The starting design was a nanobody set against a PRC-barrel domain-containing protein from Paracoccaceae. All structures and effects on binding described here were computed, not measured.

Target sequence: MTEDLIATTETVRASSVTGTDVFNLQGDKIGTVDDIVIDKKSGAARYAVMSFGGFFGIGETYHPLPWEKLSYDSRLAGFVVDLDKQKLEAAPRFERGNDPDWRDPRFAADLRMYYGIPPML

Starting nanobody, numbered sequentially along the chain: QVQLVESGGGLVQPRGSLRLSCAASGFTFSDYYYSWYRQAPGKEREMVSTIFVSASNKNYSDSVKGRFTISRDNAKNTVYLHMNSLKPEDTAVYYCNAKNDRTNPWGQGTQVTVSS

Predicted structure:
């Protein structure tokens, strides 16, 4: 049974989410959750920051993934996202030391537009 | 609605440079992220570079990384592609694309030909 952490009413500890593997739809590992970005006012998880490429701090890039796009798959023991190689190449990303301004609404808009998340009413 | 007009294409020698421009018209330039795509004869259209609303956020395909630079000028509603160190394999029609959560307009394209 696939568990969707976003769709469930259950809670998880942030430490259980960081370090969790991320897979594409074909079941290939594409990265690991490095961090979670939380909205200070609501407490909601906004993004999972996936590390991609590199080897322990060398050559890594980071992809902020909207929390709503993550689905947990218990058989893979990780999250599944619809990201193939072309989508990853085009997606918003950053390198170590070049974090986006997480408070910038333009950055949030970029992710919403790229991943097809409707604007809030 | 957004209209996109590319310009700046032409014939250039290898290792030469060109600057492509994509002029957008519409009410809100900043509601879109912008990409350059290219298509050579007999090939699939491929992404070249993307610039997001947060202009520091830019992506390049591996084939152009280090040679091409994308930028945007919000005051002029224009996206640029600076192409350096051009190669014959860069020969293609280059298309400007804008996208948001509702619309995805395309330009008509501008031809870039790199002679050998």
């Amino acid at each position: 049974m696939t568990e969707d952490l976003i769709a469930t009413t259950e809670t998880v500890r942030a430490s259980s989410v960081t370090g969790t593997d991320v897979f594409n739809l074909q079941g290939d590992k594409i990265g690991t959750v490095d961090d979670i970005v939380i909205d200070k006012k609501s407490g909601a998880a906004r993004y999972a920051v996936m590390s991609f490429g590199g080897f322990f701090g060398i050559g890594e890039t980071y992809h902020p993934l909207p929390w709503e796009k993550l689905s947990y798959d218990s058989r893979l023991a990780g999250f599944v996202v619809d990201l193939d190689k072309q989508k990853l190449e085009a997606a918003p990303r950053f390198e170590r030391g070049n974090d986006p301004d997480w408070r910038d609404p333009r950055f949030a808009a970029d992710l919403r537009m790229y991943y097809g998340i409707p604007p809030m009413l | 609605q957004v209209q996109l007009v590319e310009s700046g294409g032409g014939l250039v020698q290898p290792r030469g440079s060109l600057r492509l421009s994509c002029a957008a018209s519409g009410f809100t330039f900043s509601d879109y992220y912008y990409s350059w795509y290219r298509q050579a004869p007999g090939k699939e259209r491929e992404m070249v570079s993307t610039i997001f609303v947060s202009a520091s956020n830019k992506n390049y395909s591996d084939s152009v990384k280090g040679r091409f630079t994308i930028s945007r000028d919000n005051a002029k509603n224009t996206v640029y592609l600076h192409m350096n160190s051009l190669k014959p394999e860069d020969t293609a029609v280059y298309y400007c694309n804008a996208k948001n959560d509702r619309t995805n307009p395309w330009g008509q394209g501008t031809q870039v030909t790199v002679s050998s």

The binder sat across a target helix running from R106 to Y114 and a neighbouring stretch from E89 to R93. In CDR2, F52 bridged the two, while the backbones of V53 and S54 hydrogen-bonded to target D110. Binder Y33 in CDR1 and N100 in CDR3 rested on target M113, and framework M47 lay against target E89 and A90. This design was the first lead.

## Variant 1

Carrying F52I and V53L, the binder was predicted to attach less firmly. F52 had lain against target A91, P92, D110 and Y114, and V53 against R106 and D110. Isoleucine may have covered too little of the ring's footprint, but the variant had no dependable pose to confirm this.

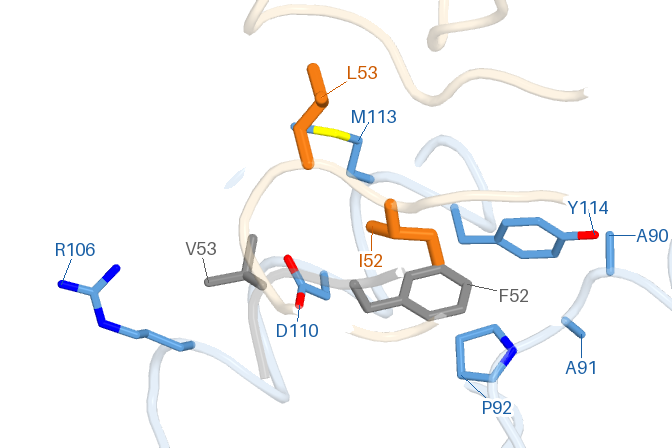
F52I and V53L near target P92, R106, D110 and Y114, with old side chains gray, new ones orange and target residues blue. Throughout, dashed lines are the polar contacts of just the one model drawn; a bond that most other predictions lack is treated as absent in the text.

## Variant 2

F52N with K99F was predicted to bind more loosely than the current lead. Asparagine put a small polar group where a ring had met target proline and tyrosine, a plausible cost. K99 in CDR3 had only grazed target M113, and the new contacts were uncertain.

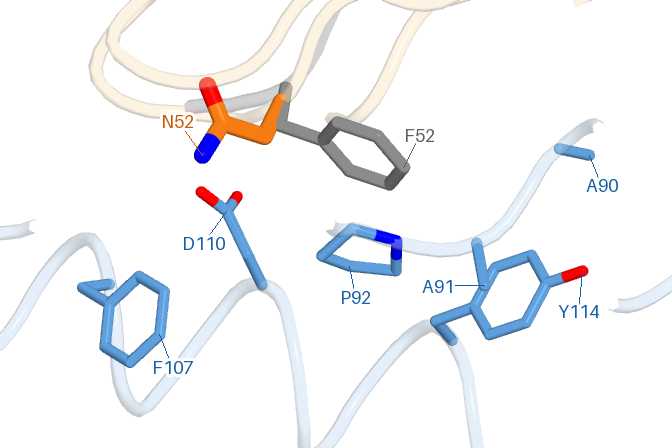
F52N, laid onto the earlier pose, near target P92, D110 and Y114.

## Variant 3

Checked in silico, Y32P with F52R looked like a downgrade. Y32 had scarcely reached target M113, but proline could have distorted CDR1. Arginine might have paired with target D110, yet brought charge to a largely nonpolar patch. The model could not place the variant reliably.

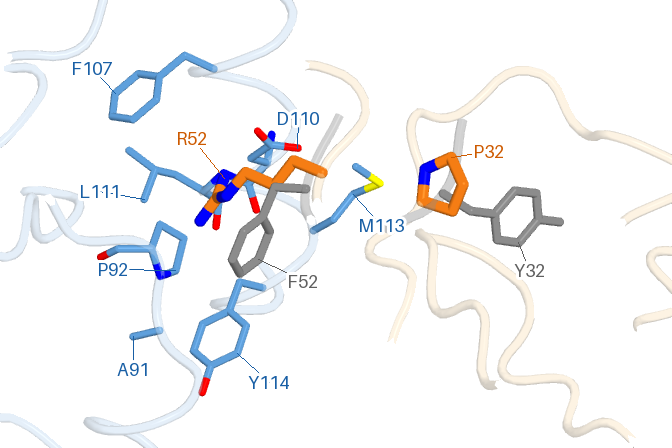
Y32P and F52R, laid onto the earlier pose, near target P92, D110, M113 and Y114.

## Variant 4

Predicted binding deteriorated after Y33V, S54A and N100L. Valine removed the ring that had covered target M113 and Y114, perhaps the main loss. S54 had bonded to target D110 through its backbone, which alanine retains, and leucine seemed compatible with M113. With the pose unresolved, the cause stayed open.

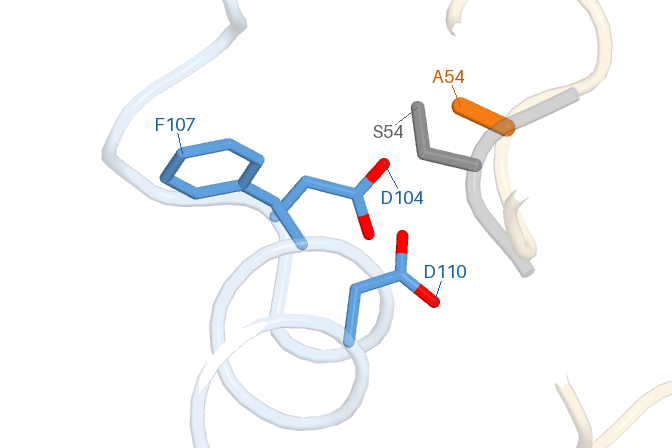
S54A, laid onto the earlier pose, near target D104, F107 and D110.

## Variant 5

The expected effect of D31N, F52D and N57Y was to reduce binding. Aspartate at 52 traded a ring for a negative charge near target D110, inviting repulsion. D31 had merely brushed target M113, and N57 had rested on P92. No trustworthy pose showed what their replacements did.

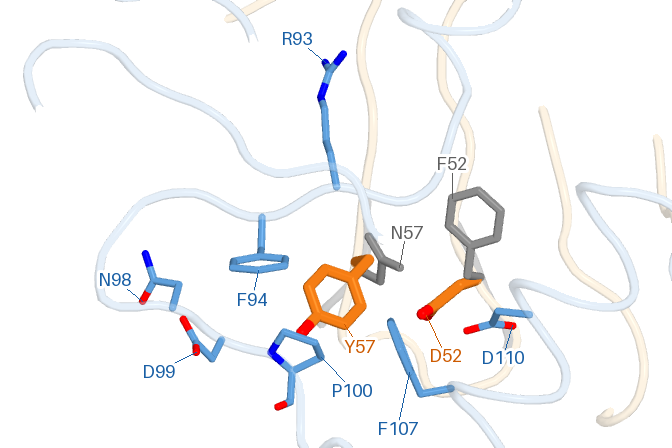
F52D and N57Y, laid onto the earlier pose, near target R93, F107 and D110.

## Variant 6

With Y33N and N59G, the binder was predicted to hold less firmly. N59 in CDR2 had hydrogen-bonded to target R93 and the backbone of A90 and A91, and glycine has no side chain to do so. The ring at 33 went too. Either loss could have mattered, though the new arrangement was unclear.

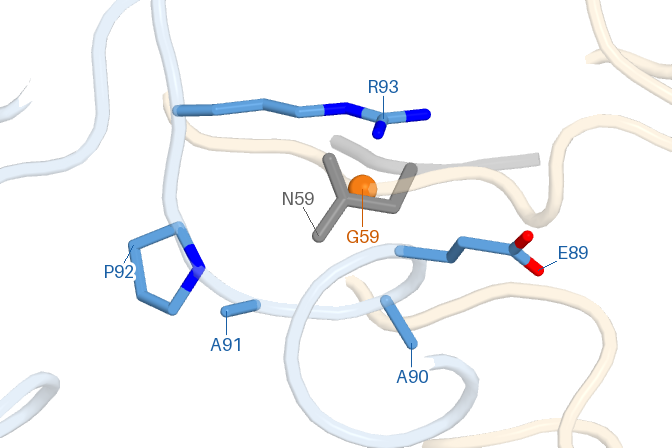
N59G near target E89, A90, A91, P92 and R93.

## Variant 7

Y33F, F52W and N100H together were predicted to bind more tightly than the current lead. F33 still covered target M113 and Y114, suggesting that the tyrosine hydroxyl was dispensable, and H100 stayed on M113. W52 met the same partners as F52, possibly filling the space better with its broader ring.

Nearby, binder S54 gained contact with target R106 and another hydrogen bond to D110. Binder N59 lost its packing on A90 and its bond to R93, while binder K65 no longer lay near the like charge of R93. No single edit could be credited, and all three passed into the new lead.

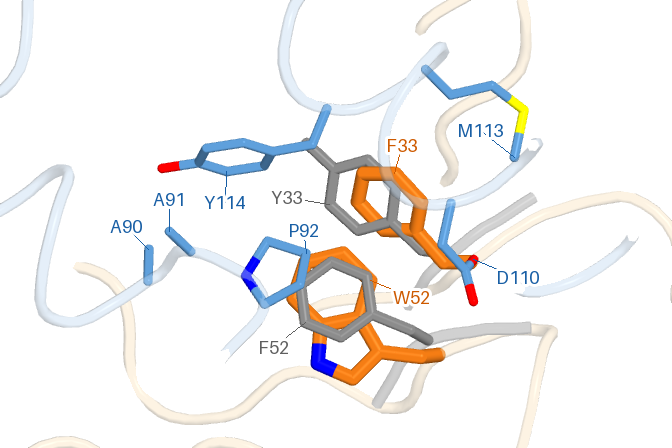
F52W and Y33F near target A91, P92, D110, M113 and Y114.

## Variant 8

In silico, S54R with H100D appeared to be a step down. The small serine had fitted against target R106 and F107 while bonding to D110. Arginine may have crowded this spot or been repelled by R106. H100 had lain on target M113, but no settled pose revealed what aspartate did there.

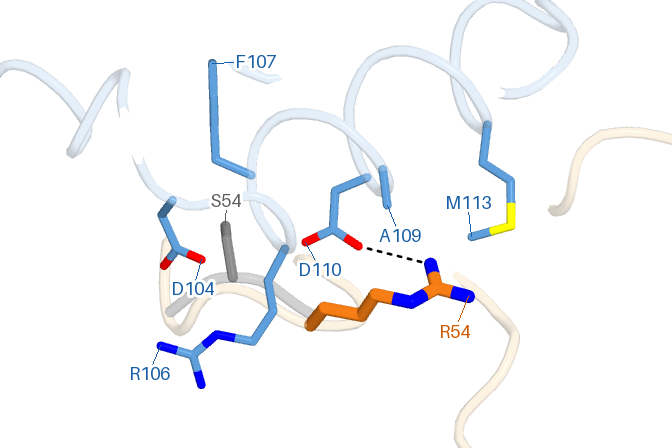
S54R near target D104, R106, F107 and D110.

## Variant 9

Computed binding fell sharply after V53N and S54E. Asparagine made the side chain resting on target R106 and D110 polar, while glutamate brought extra length and negative charge toward D110 and D104. Both were plausible penalties, although the variant's placement was uncertain.

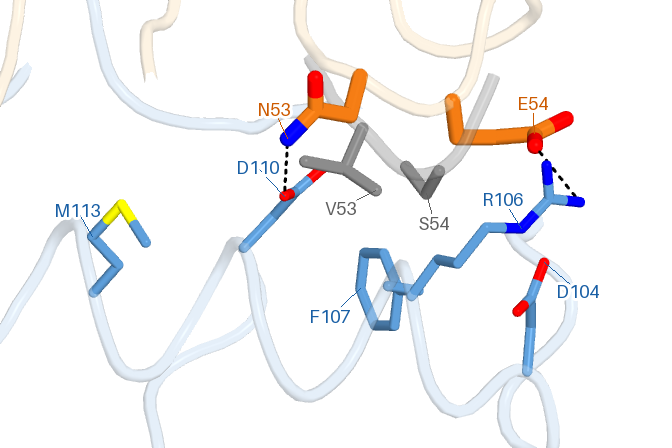
V53N and S54E near target D104, R106, F107 and D110.

## Variant 10

V53L with D101L was predicted to improve binding greatly, and became the current lead. L53 kept valine's contacts, including the backbone bond to target D110, and also reached M113. In CDR3, D101 gave up a salt bridge with target R112, and L101 settled against M113, G116, I117 and P118.

The added nonpolar contact apparently outweighed the ion pair, as often happens when charges are exposed to water. V53L had also been in variant 1, which pointed to F52I as the likelier problem there.

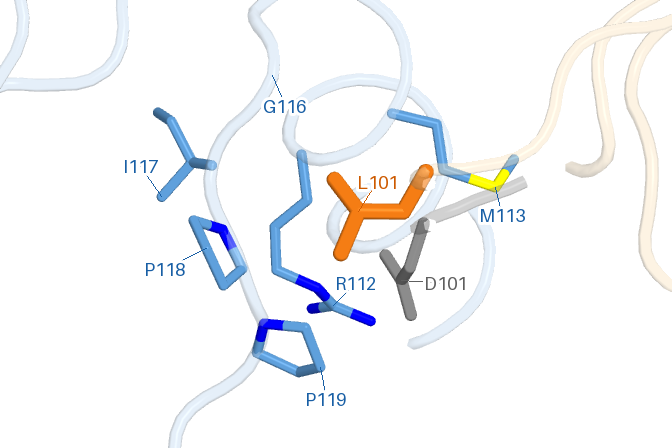
D101L near target R112, M113, G116, I117 and P118.

## Variant 11

Carrying N57W and N59E, the binder was expected to attach far less firmly. N57 had been only marginally in touch with target P92 and R93, whereas N59 had bonded to the backbone of E89, A90 and A91. Glutamate cannot donate hydrogen bonds as an amide does, and tryptophan added considerable bulk. Neither could be positioned with confidence.

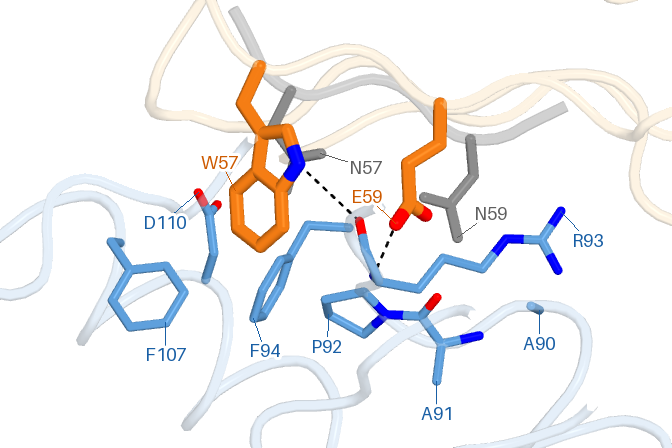
N57W and N59E near target A90, A91, P92 and R93.

## Variant 12

H100D with L101Y was modelled as tighter than the current lead, and replaced it. D100 all but withdrew from target M113. Y101 left G116 and I117, kept M113 and P118, and added A109, R112 and P119. A flat ring suits proline and arginine surfaces, so tyrosine was the likelier contributor, though it was not tested alone. The result also made S54R the stronger suspect in variant 8.

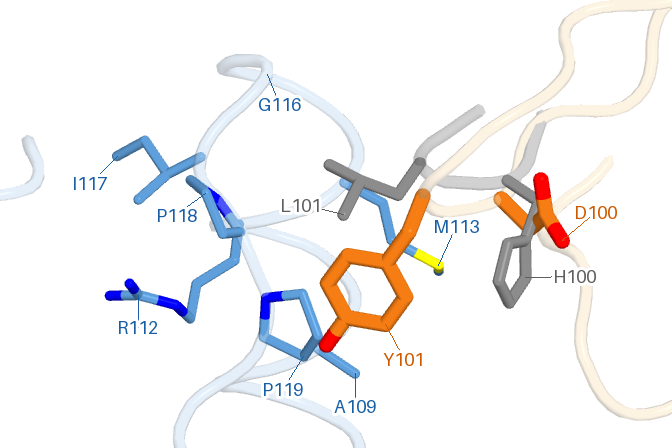
H100D and L101Y near target A109, R112, M113, P118 and P119.

## Variant 13

Checked in silico, F33V with L53W looked like a major downgrade. Valine shrank the cover over target M113 and Y114, while tryptophan may have overfilled leucine's place against R106, D110 and M113. No reliable structure distinguished these explanations.

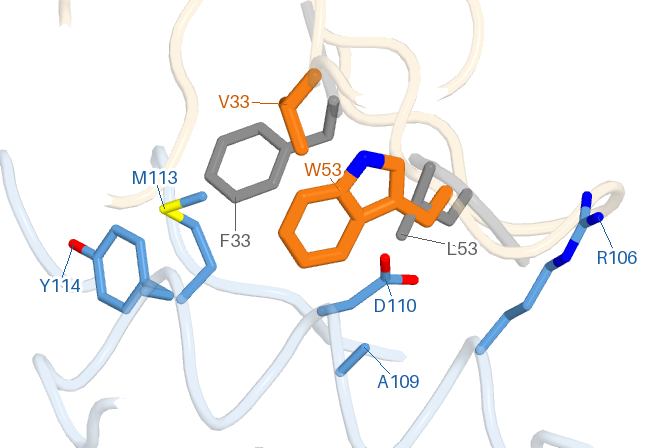
F33V and L53W near target R106, D110, M113 and Y114.

## Variant 14

Predicted binding deteriorated severely after F33E and N59I. Glutamate replaced the ring on target M113 and Y114 with a charge, and isoleucine could not make asparagine's hydrogen bonds to the target backbone. Both seemed poor matches, but the pose remained undetermined.

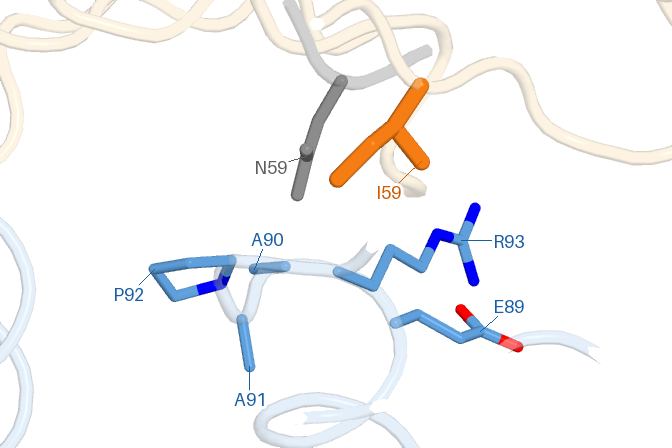
N59I near target E89, A90, A91, P92 and R93.

## Variant 15

The computed effect of F33D and Y101F was a large drop in binding. Phenylalanine preserved the ring that had faced target R112, M113 and P118, dropping only the hydroxyl. Aspartate at 33 was the more drastic change and the likelier cause, though without a credible pose a role for the hydroxyl could not be excluded.

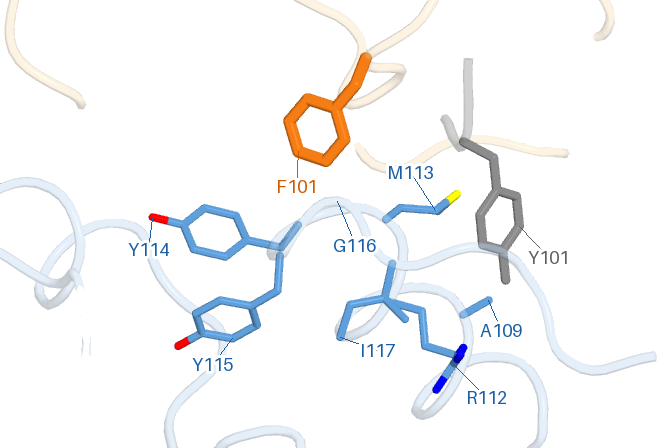
Y101F, laid onto the earlier pose, near target A109, R112 and M113.

## Variant 16

With S54R and N59Y, the binder was predicted to attach much less firmly. Large side chains replaced the serine beside target F107 and D110 and the asparagine bonded to the E89–A91 backbone. Crowding or lost hydrogen bonds could have been responsible, but the new contacts were not established.

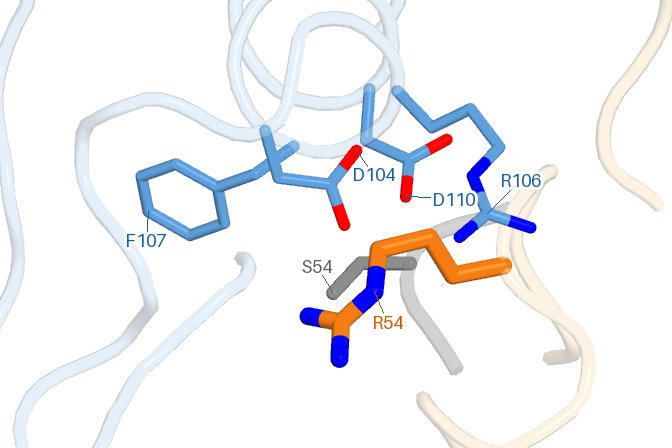
S54R near target D104, R106, F107 and D110.

## The final design

Variant 12 was the best overall, differing from the start by Y33F, F52W, V53L, N100D and D101Y. It was predicted to bind far better than the starting design, with moderate confidence in the modelled interface.

Final sequence: QVQLVESGGGLVQPRGSLRLSCAASGFTFSDYFYSWYRQAPGKEREMVSTIWLSASNKNYSDSVKGRFTISRDNAKNTVYLHMNSLKPEDTAVYYCNAKDYRTNPWGQGTQVTVSS

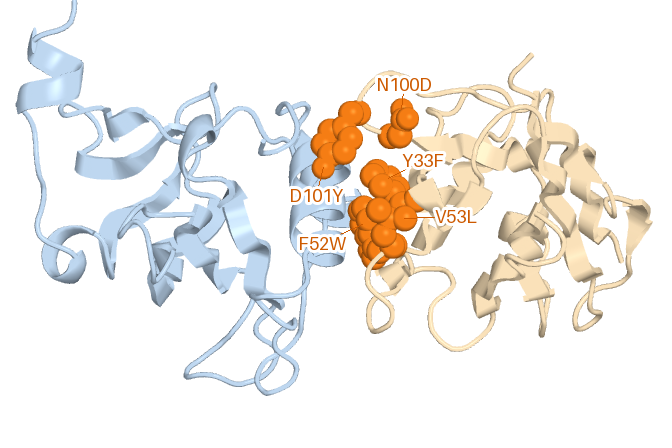
The final complex, with the target pale blue, the binder pale orange and side chains that differ from the start as orange spheres.

## What this target wants

The predictions favored nonpolar cover around target M113 and Y114. That meant an aromatic ring at binder 33, a broad ring at 52 reaching across to target P92, and leucine at 53. At binder 101, leucine and then tyrosine, reaching target P118, featured in better designs than the salt-bridging aspartate. Position 100 accommodated varied side chains.

Hydrogen bonds framed this patch. The backbone at binder 53 and 54 engaged target D110, with a small serine favored at 54, and binder N59 held the target backbone from E89 to A91.

Because edits always came in groups, individual preferences remain inferences. The predictions argued against losing the ring at 33 or 52, making 53 polar or very bulky, putting a long charged side chain at 54, and replacing the asparagine at 59.